# Side-chain replacements in a minibinder against a Sphingobium STAS/SEC14 domain protein

The target was a STAS/SEC14 domain-containing protein from Sphingobium.

Target sequence: MLLAEVRVAYDSDAAIVRCSLKGLLTPEVVEKYERSLQQEVALARQKSPRVRMLFDSGEGLVQPAEIVKRLREVGDRVRRPGDRLAVVAGSALLKMQAERTTDAQNDEQVFRSVADAEAWLKS

Starting binder sequence: MKVSPKLLKLFDEVKAALANPGVPIEEGYAMTVLFIRVTEKEVQKVLAIAPKSPPAKRARKKRLDMVIEITDLVLKAYQAYQARQAKKGKGN

Predicted structure:
């Protein structure tokens, strides 16, 4: 029974690779996510050398620390200098978790809304 | 400086359920999500009260740190529980 999911799609109209999650992720779901992300980022790079990524936490569930570490490692493997990552955190608890693990020096930021995240990605 | 009795009681209940191999994955998942949702409401209430002094600000931070810590413990327990349940499906 699948209780967890991550969806990845390149939105060519907005020029943003969109990631969204559901449920409490597992290592297996994160591995599937990496494969999908690599495919969609490759599409995005055909249009621009600098990739804009939006990771929407969906309903705002915090994840196990190991899963957060794995997600960060996936991001590090996929990103190149000049890429941007916006993380949308739907709750104060998730925002606190996300801020403990994001690196502002690495063109990453945490937002409470998709609109703010998209504005930052396009600036 | 301490988490609410309600949250501590739920923490104990969820830990016990996640340690029980007889709990089906759907139930373990639902209890973990319930814990997260209750914790979110407690954090929201704590943040809604502006601390009026440096000692009150430090106390609030300590309480929020404790809430994050017990949440991390529940999530670690869930991860171990999920791995055990996945193994049962393979090794059965």
């Amino acid at each position: 029974m699948l209780l967890a999911e991550v969806r990845v799609a390149y939105d060519s109209d907005a020029a943003i690779v969109r990631c969204s999650l559901k449920g409490l992720l597992t290592p297996e779901v994160v591995e599937k996510y990496e494969r999908s992300l690599q495919q969609e980022v490759a599409l995005a790079r055909q249009k621009s050398p600098r990739v804009r990524m939006l990771f929407d936490s969906g309903e705002g569930l915090v994840q196990p620390a190991e899963i957060v570490k794995r997600l960060r490692e996936v991001g590090d493997r996929v990103r190149r200098p000049g890429d941007r990552l916006a993380v949308v955190a739907g709750s104060a608890l998730l925002k606190m978790q996300a801020e403990r693990t994001t690196d502002a020096q690495n063109d990453e930021q945490v937002f409470r809304s998709v609109a703010d995240a998209e504005a930052w990605l396009k600036s | 400086m301490k988490v609410s009795p309600k949250l501590l009681k739920l923490f104990d209940e969820v830990k016990a359920a996640l340690a029980n191999p007889g709990v089906p994955i759907e139930e373990g998942y639902a209890m973990t999500v319930l814990f997260i949702r209750v914790t979110e409401k407690e954090v929201q209430k704590v943040l809604a009260i502006a601390p009026k002094s440096p000692p009150a600000k430090r106390a609030r931070k300590k309480r929020l740190d404790m809430v994050i810590e017990i949440t991390d413990l529940v999530l670690k327990a869930y991860q171990a529980y999920q791995a055990r349940q996945a193994k049962k499906g393979k090794g059965n």

All structures and outcomes below are computed predictions, and none was measured experimentally.

## Helix 2 and its neighbours on helix 3

The first mutant carried V43A. Val43, on binder helix 2, had packed against target Ala92, Leu93 and Met96. With this replacement applied, predicted binding went down sharply from that of the starting design. Ala43 reached only target Leu93, which binder Thr39 no longer touched. A methyl group was probably too small to cover this nonpolar patch.

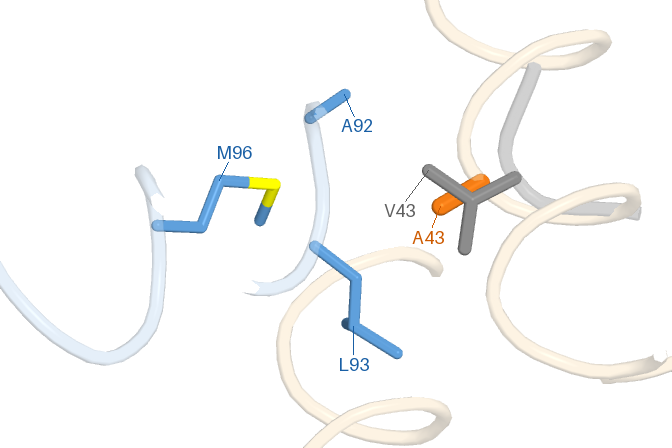
V43A beside target Ala92, Leu93 and Met96, with the old side chain in gray, the new one in orange and target residues in blue. Here and below, any dashes link polar atoms that lie close in one sampled model; some don't hold up in repeat predictions, and the text doesn't count them.

In Y29N+T71L+Y78W, binder Tyr29 had rested on target Leu3, Gly23 and Leu24, while on helix 3 Thr71 had grazed target Val62 and Leu93, and Tyr78 had met target Leu24. The replacements rendered the modelled binder about as sticky as the starting design. Asn29 made no steady contact, but Leu71 packed against target Val62 and Leu93, and Trp78 added target Pro64. Gains on helix 3 may have offset the loss of the ring at position 29.

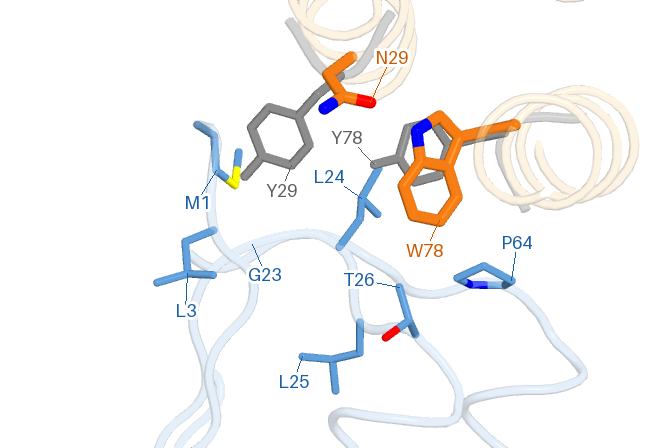
Y78W and Y29N near target Leu3, Gly23, Leu24 and Pro64.

E40D shortened binder Glu40, which had lain against target Ser91 and Leu93. The mutant was predicted to be affinity-preserving. Asp40 kept those contacts and hydrogen-bonded to the backbone of target Ala92 and Leu93, but binder Arg37 lost its bond to the backbone of target Glu59. These changes may have cancelled out.

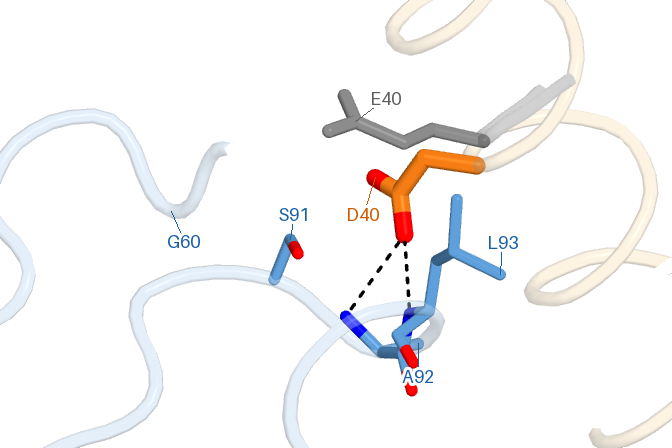
E40D with target Ser91, Ala92 and Leu93.

E26D+Y29F+Q82K altered binder Glu26, which had brushed target Met1, Tyr29 on its patch around target Leu24, and Gln82, which had packed on target Thr26. This mutant was predicted to bind much less readily than the starting design. Asp26 lost steady contact, Lys82 scarcely reached target Thr26, and Phe29 settled on target Met1, Leu2 and Leu24. Weaker contacts at this edge may have mattered, but no single replacement could be blamed.

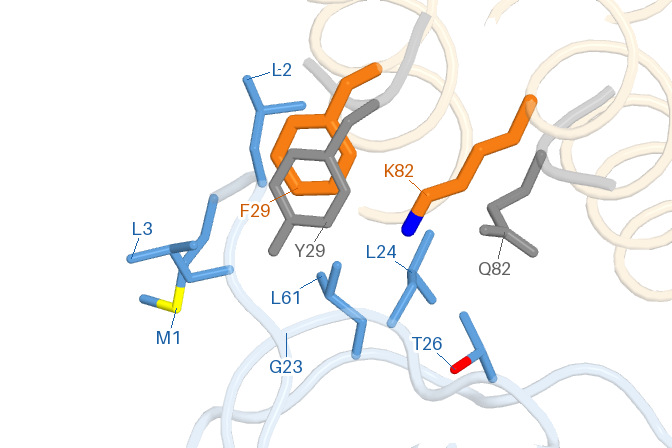
Y29F and Q82K near target Met1, Leu2, Leu3, Leu24 and Thr26.

E40D+R60M changed binder Glu40, beside target Ser91 and Leu93, and Arg60, a helix 3 residue with no steady target contact. With both introduced, predicted affinity rose, and this mutant became the best design so far. Met60 packed on target Ala92 and Met96, and the binder shifted. Its Leu64 gained target Val62 and Leu93, its Lys61 approached target Arg100, and Asp40 made only light contact. Since E40D alone had been neutral, the gain probably came from R60M, at least alongside Asp40: a flexible nonpolar chain suits this patch better than a charged one.

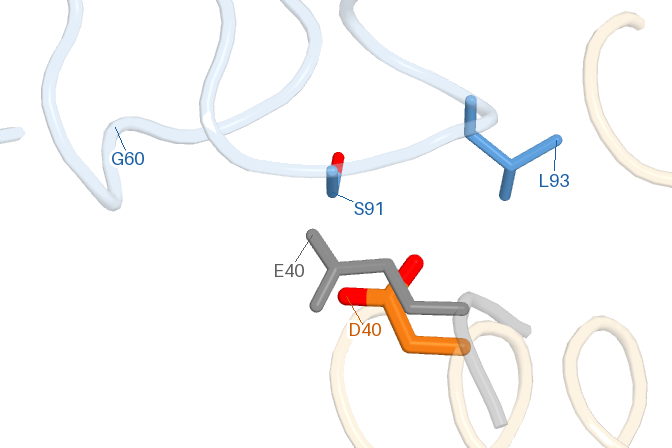
E40D near target Gly60, Ser91 and Leu93.

## Helix 3 and the surface around target Pro64

T71D+D72E+L75I was built on that design. In the shifted pose, binder Thr71 had packed on target Leu24 and Pro64, Asp72 had touched target Pro64 and hydrogen-bonded to the backbone of target Ala65, and Leu75 had covered target Thr26, Pro64 and Ile67. Judged against the best design so far, the mutant's predicted hold was far looser. No reliable binding pose emerged, so new contacts could not be assigned. Placing a charge against a nonpolar surface at position 71 was one plausible cause.

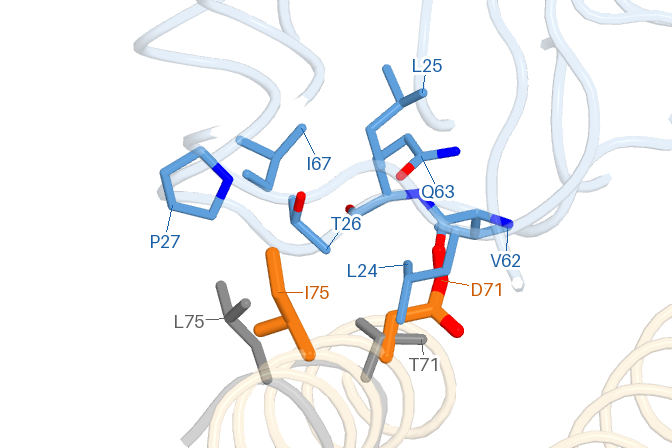
L75I and T71D near target Leu24, Thr26, Val62 and Ile67.

Y29K+L75Y replaced binder Tyr29, then on target Met1 and Leu24, and Leu75, on target Thr26, Pro64 and Ile67. When the pair was applied, predicted binding stayed roughly flat. Lys29 only skimmed target Leu2 and Leu24, whereas Tyr75 spread across target Pro27, Pro64, Glu66 and Ile67. This site evidently had room for a ring, which may have compensated for poorer packing at position 29.

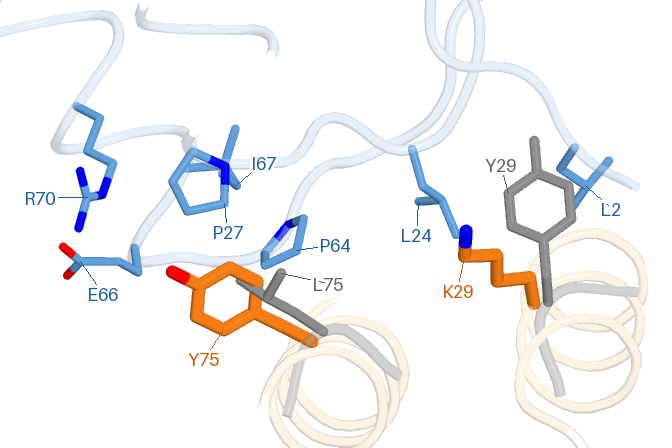
L75Y and Y29K near target Leu2, Leu24, Pro27, Pro64, Glu66 and Ile67.

In K61T+I68V+Q79N, binder Lys61 had sat near the like-charged target Arg100, Ile68 had packed on target Ala65, and Gln79 had lightly touched target Pro27 and Glu66. The replacements left the modelled binder no more or less sticky than the best design so far. Thr61 removed the charge conflict but hardly touched target Met96 and Arg100. Val68 made only glancing contacts, and Asn79 made no steady ones. Reduced repulsion may have been balanced by reduced packing.

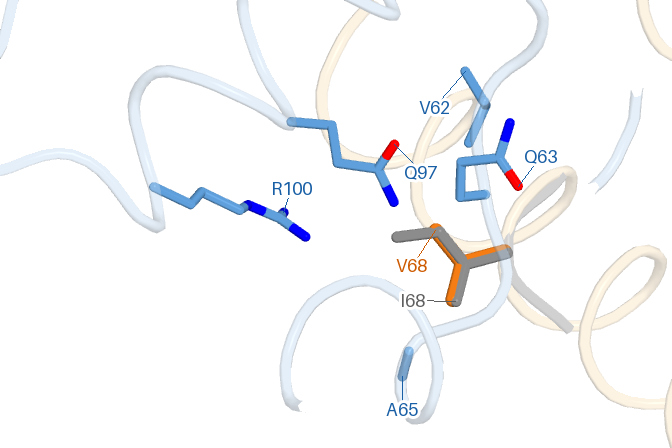
I68V among target Val62, Gln63, Ala65, Gln97 and Arg100.

D72L replaced binder Asp72, which had packed on target Pro64 and bonded to the backbone of target Ala65. The mutant was predicted to be affinity-lowering. Leu72 merely brushed target Gln63, Ala65 and Gln97. The pose shifted, and although binder Arg37 and Asp40 gained hydrogen bonds, Val43 came off target Leu93 and Met60 came off target Met96. Target Ala65 begins a helix, where exposed backbone amides favor an acceptor, so the aspartate had probably provided an anchor that leucine could not.

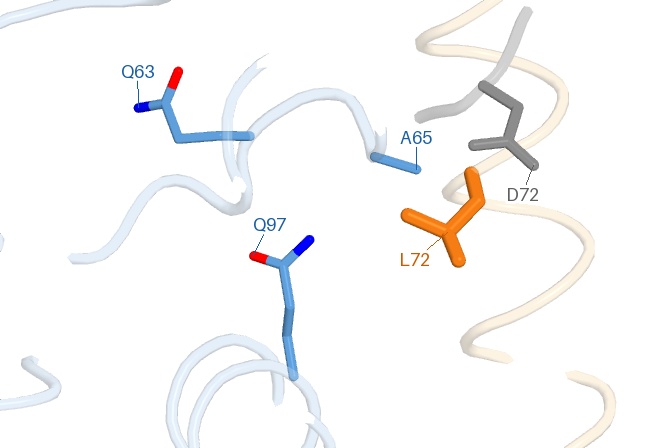
D72L near target Gln63, Ala65 and Gln97, with the old binder superimposed on the new pose.

## The target helix bearing Leu93 and Arg100

L47V altered binder Leu47 on helix 2, which had only grazed target Ala92. The mutant was predicted to bind far less readily than the best design so far, and it adopted no dependable pose. So slight a contact did not explain the loss. Valine, shorter and less favorable in helices, may have disturbed the binder's own packing.

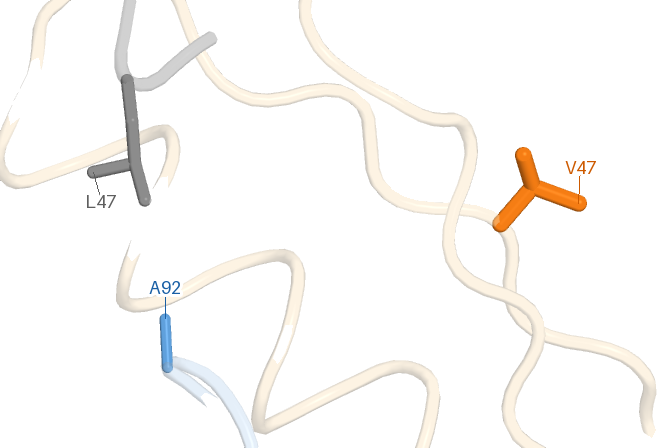
L47V near target Ala92, with the mutant superimposed on the earlier design's pose.

In M60Q+R63E+L64I, binder Met60 had packed on target Ala92 and Met96, Arg63 had lacked a steady partner, and Leu64 had nestled among target Val62, Leu93, Met96, Gln97 and Arg100. With these replacements introduced, predicted affinity fell. Gln60 retained only target Met96, Glu63 remained out of contact, and Ile64 lost target Gln97 and Arg100. Poorer nonpolar coverage of this helix was a likely cause, though the individual contributions were unresolved.

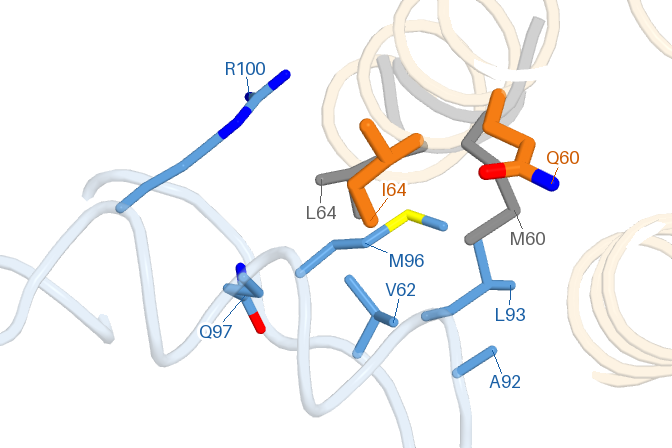
L64I and M60Q against target Val62, Ala92, Leu93, Met96, Gln97 and Arg100.

K61N replaced only binder Lys61, whose positive charge had lain close to target Arg100. Compared with the best design so far, the mutant's predicted hold was firmer, and it was carried forward. Asn61 hydrogen-bonded to target Arg100, and binder Asp40 bonded to the backbone of target Ala92 and Leu93. The benefit probably came from exchanging repulsion for a hydrogen bond. The earlier Thr61 mutant had removed the charge without forming that bond and had shown no gain, although it carried other replacements.

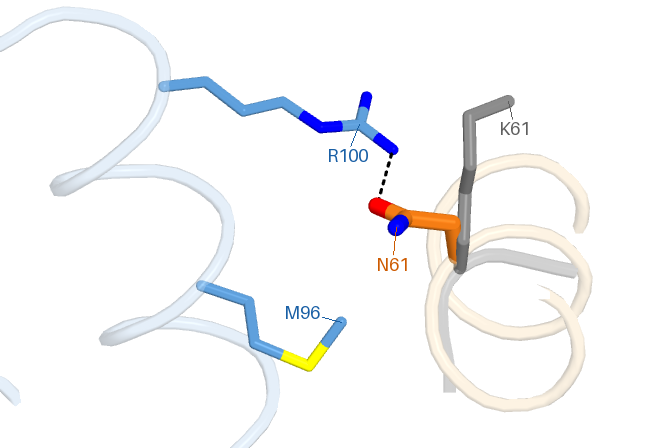
K61N beside target Met96 and Arg100.

## The target's N-terminus and the central interface

Y29F+V38I+R63L was made on the Asn61 design. Binder Tyr29 had by then packed on target Leu3 and Leu61, Val38 had made no steady target contact, and Arg63 had skimmed target Leu93. With this set applied, predicted binding went up, giving a new best design so far. Phe29 added target Met1, and binder Asp40 packed on target Ala92, while Ile38 and Leu63 engaged the target no more than their predecessors. A fully nonpolar ring may have suited this site, but Y29F had also appeared in a much poorer mutant, so it could not be credited alone.

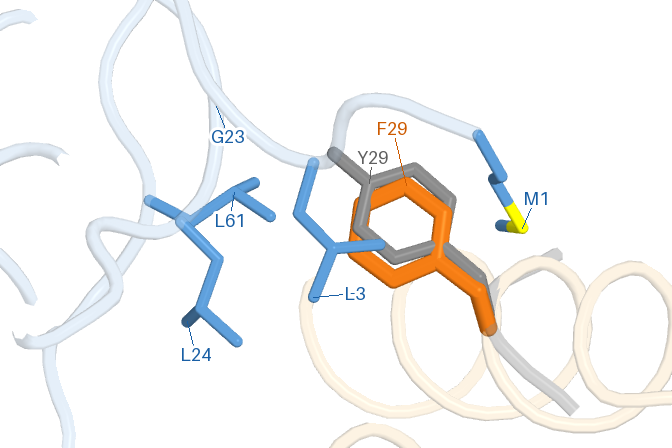
Y29F among target Met1, Leu3, Gly23, Leu24 and Leu61.

In D40V+M60Y+N61D, binder Asp40 had packed against and hydrogen-bonded to target Ala92 and Leu93, Met60 had touched target Met96, and Asn61 had bonded to target Arg100. The replacements made the modelled binder far less sticky than the best design so far. Val40 kept only its packing on target Leu93, Tyr60 stayed on target Met96, and Asp61 formed a salt bridge and a backbone hydrogen bond with target Arg100. Binder Phe29, Ile36 and Thr71 also lost contacts. The new charge pair apparently could not offset these losses and the missing hydrogen bonds at position 40.

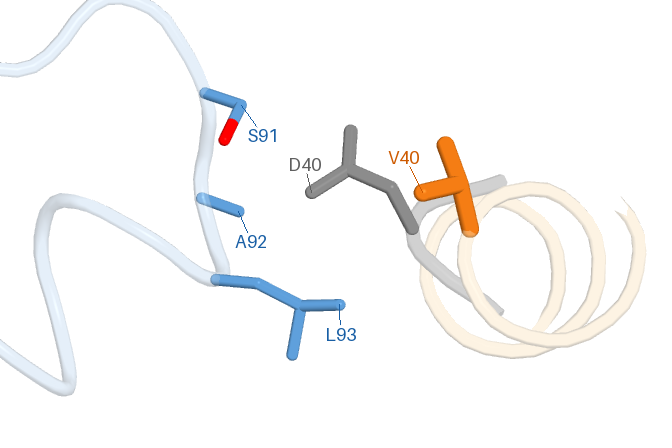
D40V beside target Ser91, Ala92 and Leu93.

L64A+L75M replaced binder Leu64, seated between target Val62 and the helix spanning target Leu93 to Arg100, and Leu75, which had covered target Thr26, Pro27, Pro64 and Ile67. The mutant was predicted to be strongly affinity-lowering. Ala64 reached only target Met96, whereas Met75 kept its predecessor's partners except target Thr26. The space left at position 64 was the likelier cause, although neither replacement was tried alone.

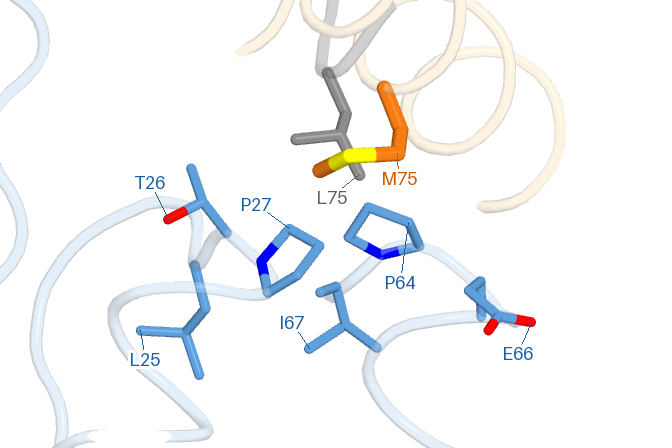
L75M near target Thr26, Pro27, Pro64 and Ile67.

In I68Q+L75V, binder Ile68 had loosely touched target Val62, Gln63, Ala65, Gln97 and Arg100, and Leu75 had occupied its site by target Pro64. This mutant was predicted to bind much less readily than the best design so far. Gln68 hydrogen-bonded to target Gln97, but Val75 exchanged the leucine's partners for target Leu24. Binder Leu64 also lost target Val62, and Asp72 lost target Pro64. Valine was probably too short to fill the site, and the new hydrogen bond did not appear to compensate.

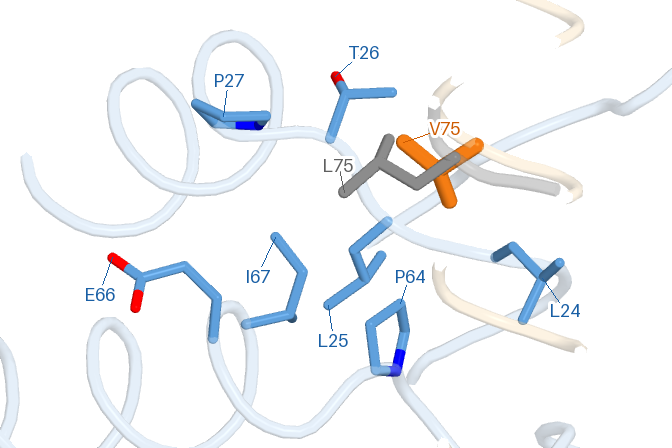
L75V near target Leu24, Thr26, Pro27, Pro64 and Ile67.

## The complete interface

The best design overall carried Y29F+V38I+E40D+R60M+K61N+R63L. It was predicted to bind far better than the starting design, and its interface was modelled with confidence.

Final binder sequence: MKVSPKLLKLFDEVKAALANPGVPIEEGFAMTVLFIRITDKEVQKVLAIAPKSPPAKRAMNKLLDMVIEITDLVLKAYQAYQARQAKKGKGN

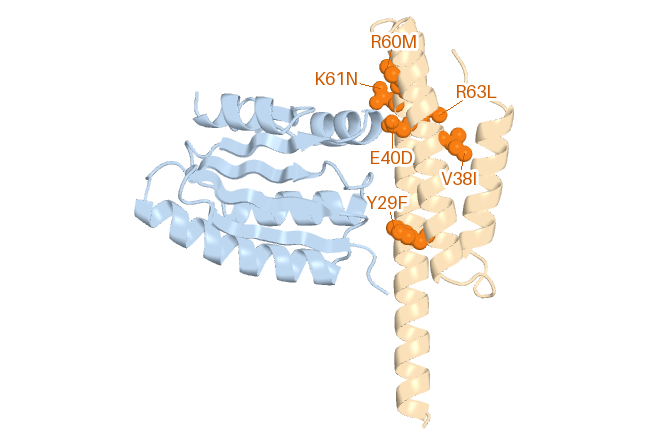
The final complex, with the target in pale blue, the binder in pale orange and side chains that differ from the start as orange spheres.

The predictions favored nonpolar side chains over most of this surface. Binder Leu64 lay between target Val62 and the Leu93 helix, with Val43 on target Leu93 and Met60 on target Met96. Binder Thr71 and Leu75 covered the region around target Pro64, and tyrosine was tolerated at position 75 in one combination. Binder Phe29 fitted against target Met1, Leu3 and Leu61, though polar residues there were tolerated alongside larger ones on helix 3.

Polar groups were favored where they had specific partners: binder Asp40 at the backbone of target Ala92 and Leu93, Asp72 at the backbone of target Ala65, and Asn61 at target Arg100. Binder Asp65, which was never varied, also formed a salt bridge with that arginine.

The predictions argued most directly against V43A, L47V, D72L and a lysine at binder position 61. On weaker evidence from combined replacements, they also disfavored alanine or isoleucine at binder position 64, valine or isoleucine at 75, aspartate at 71 and valine at 40.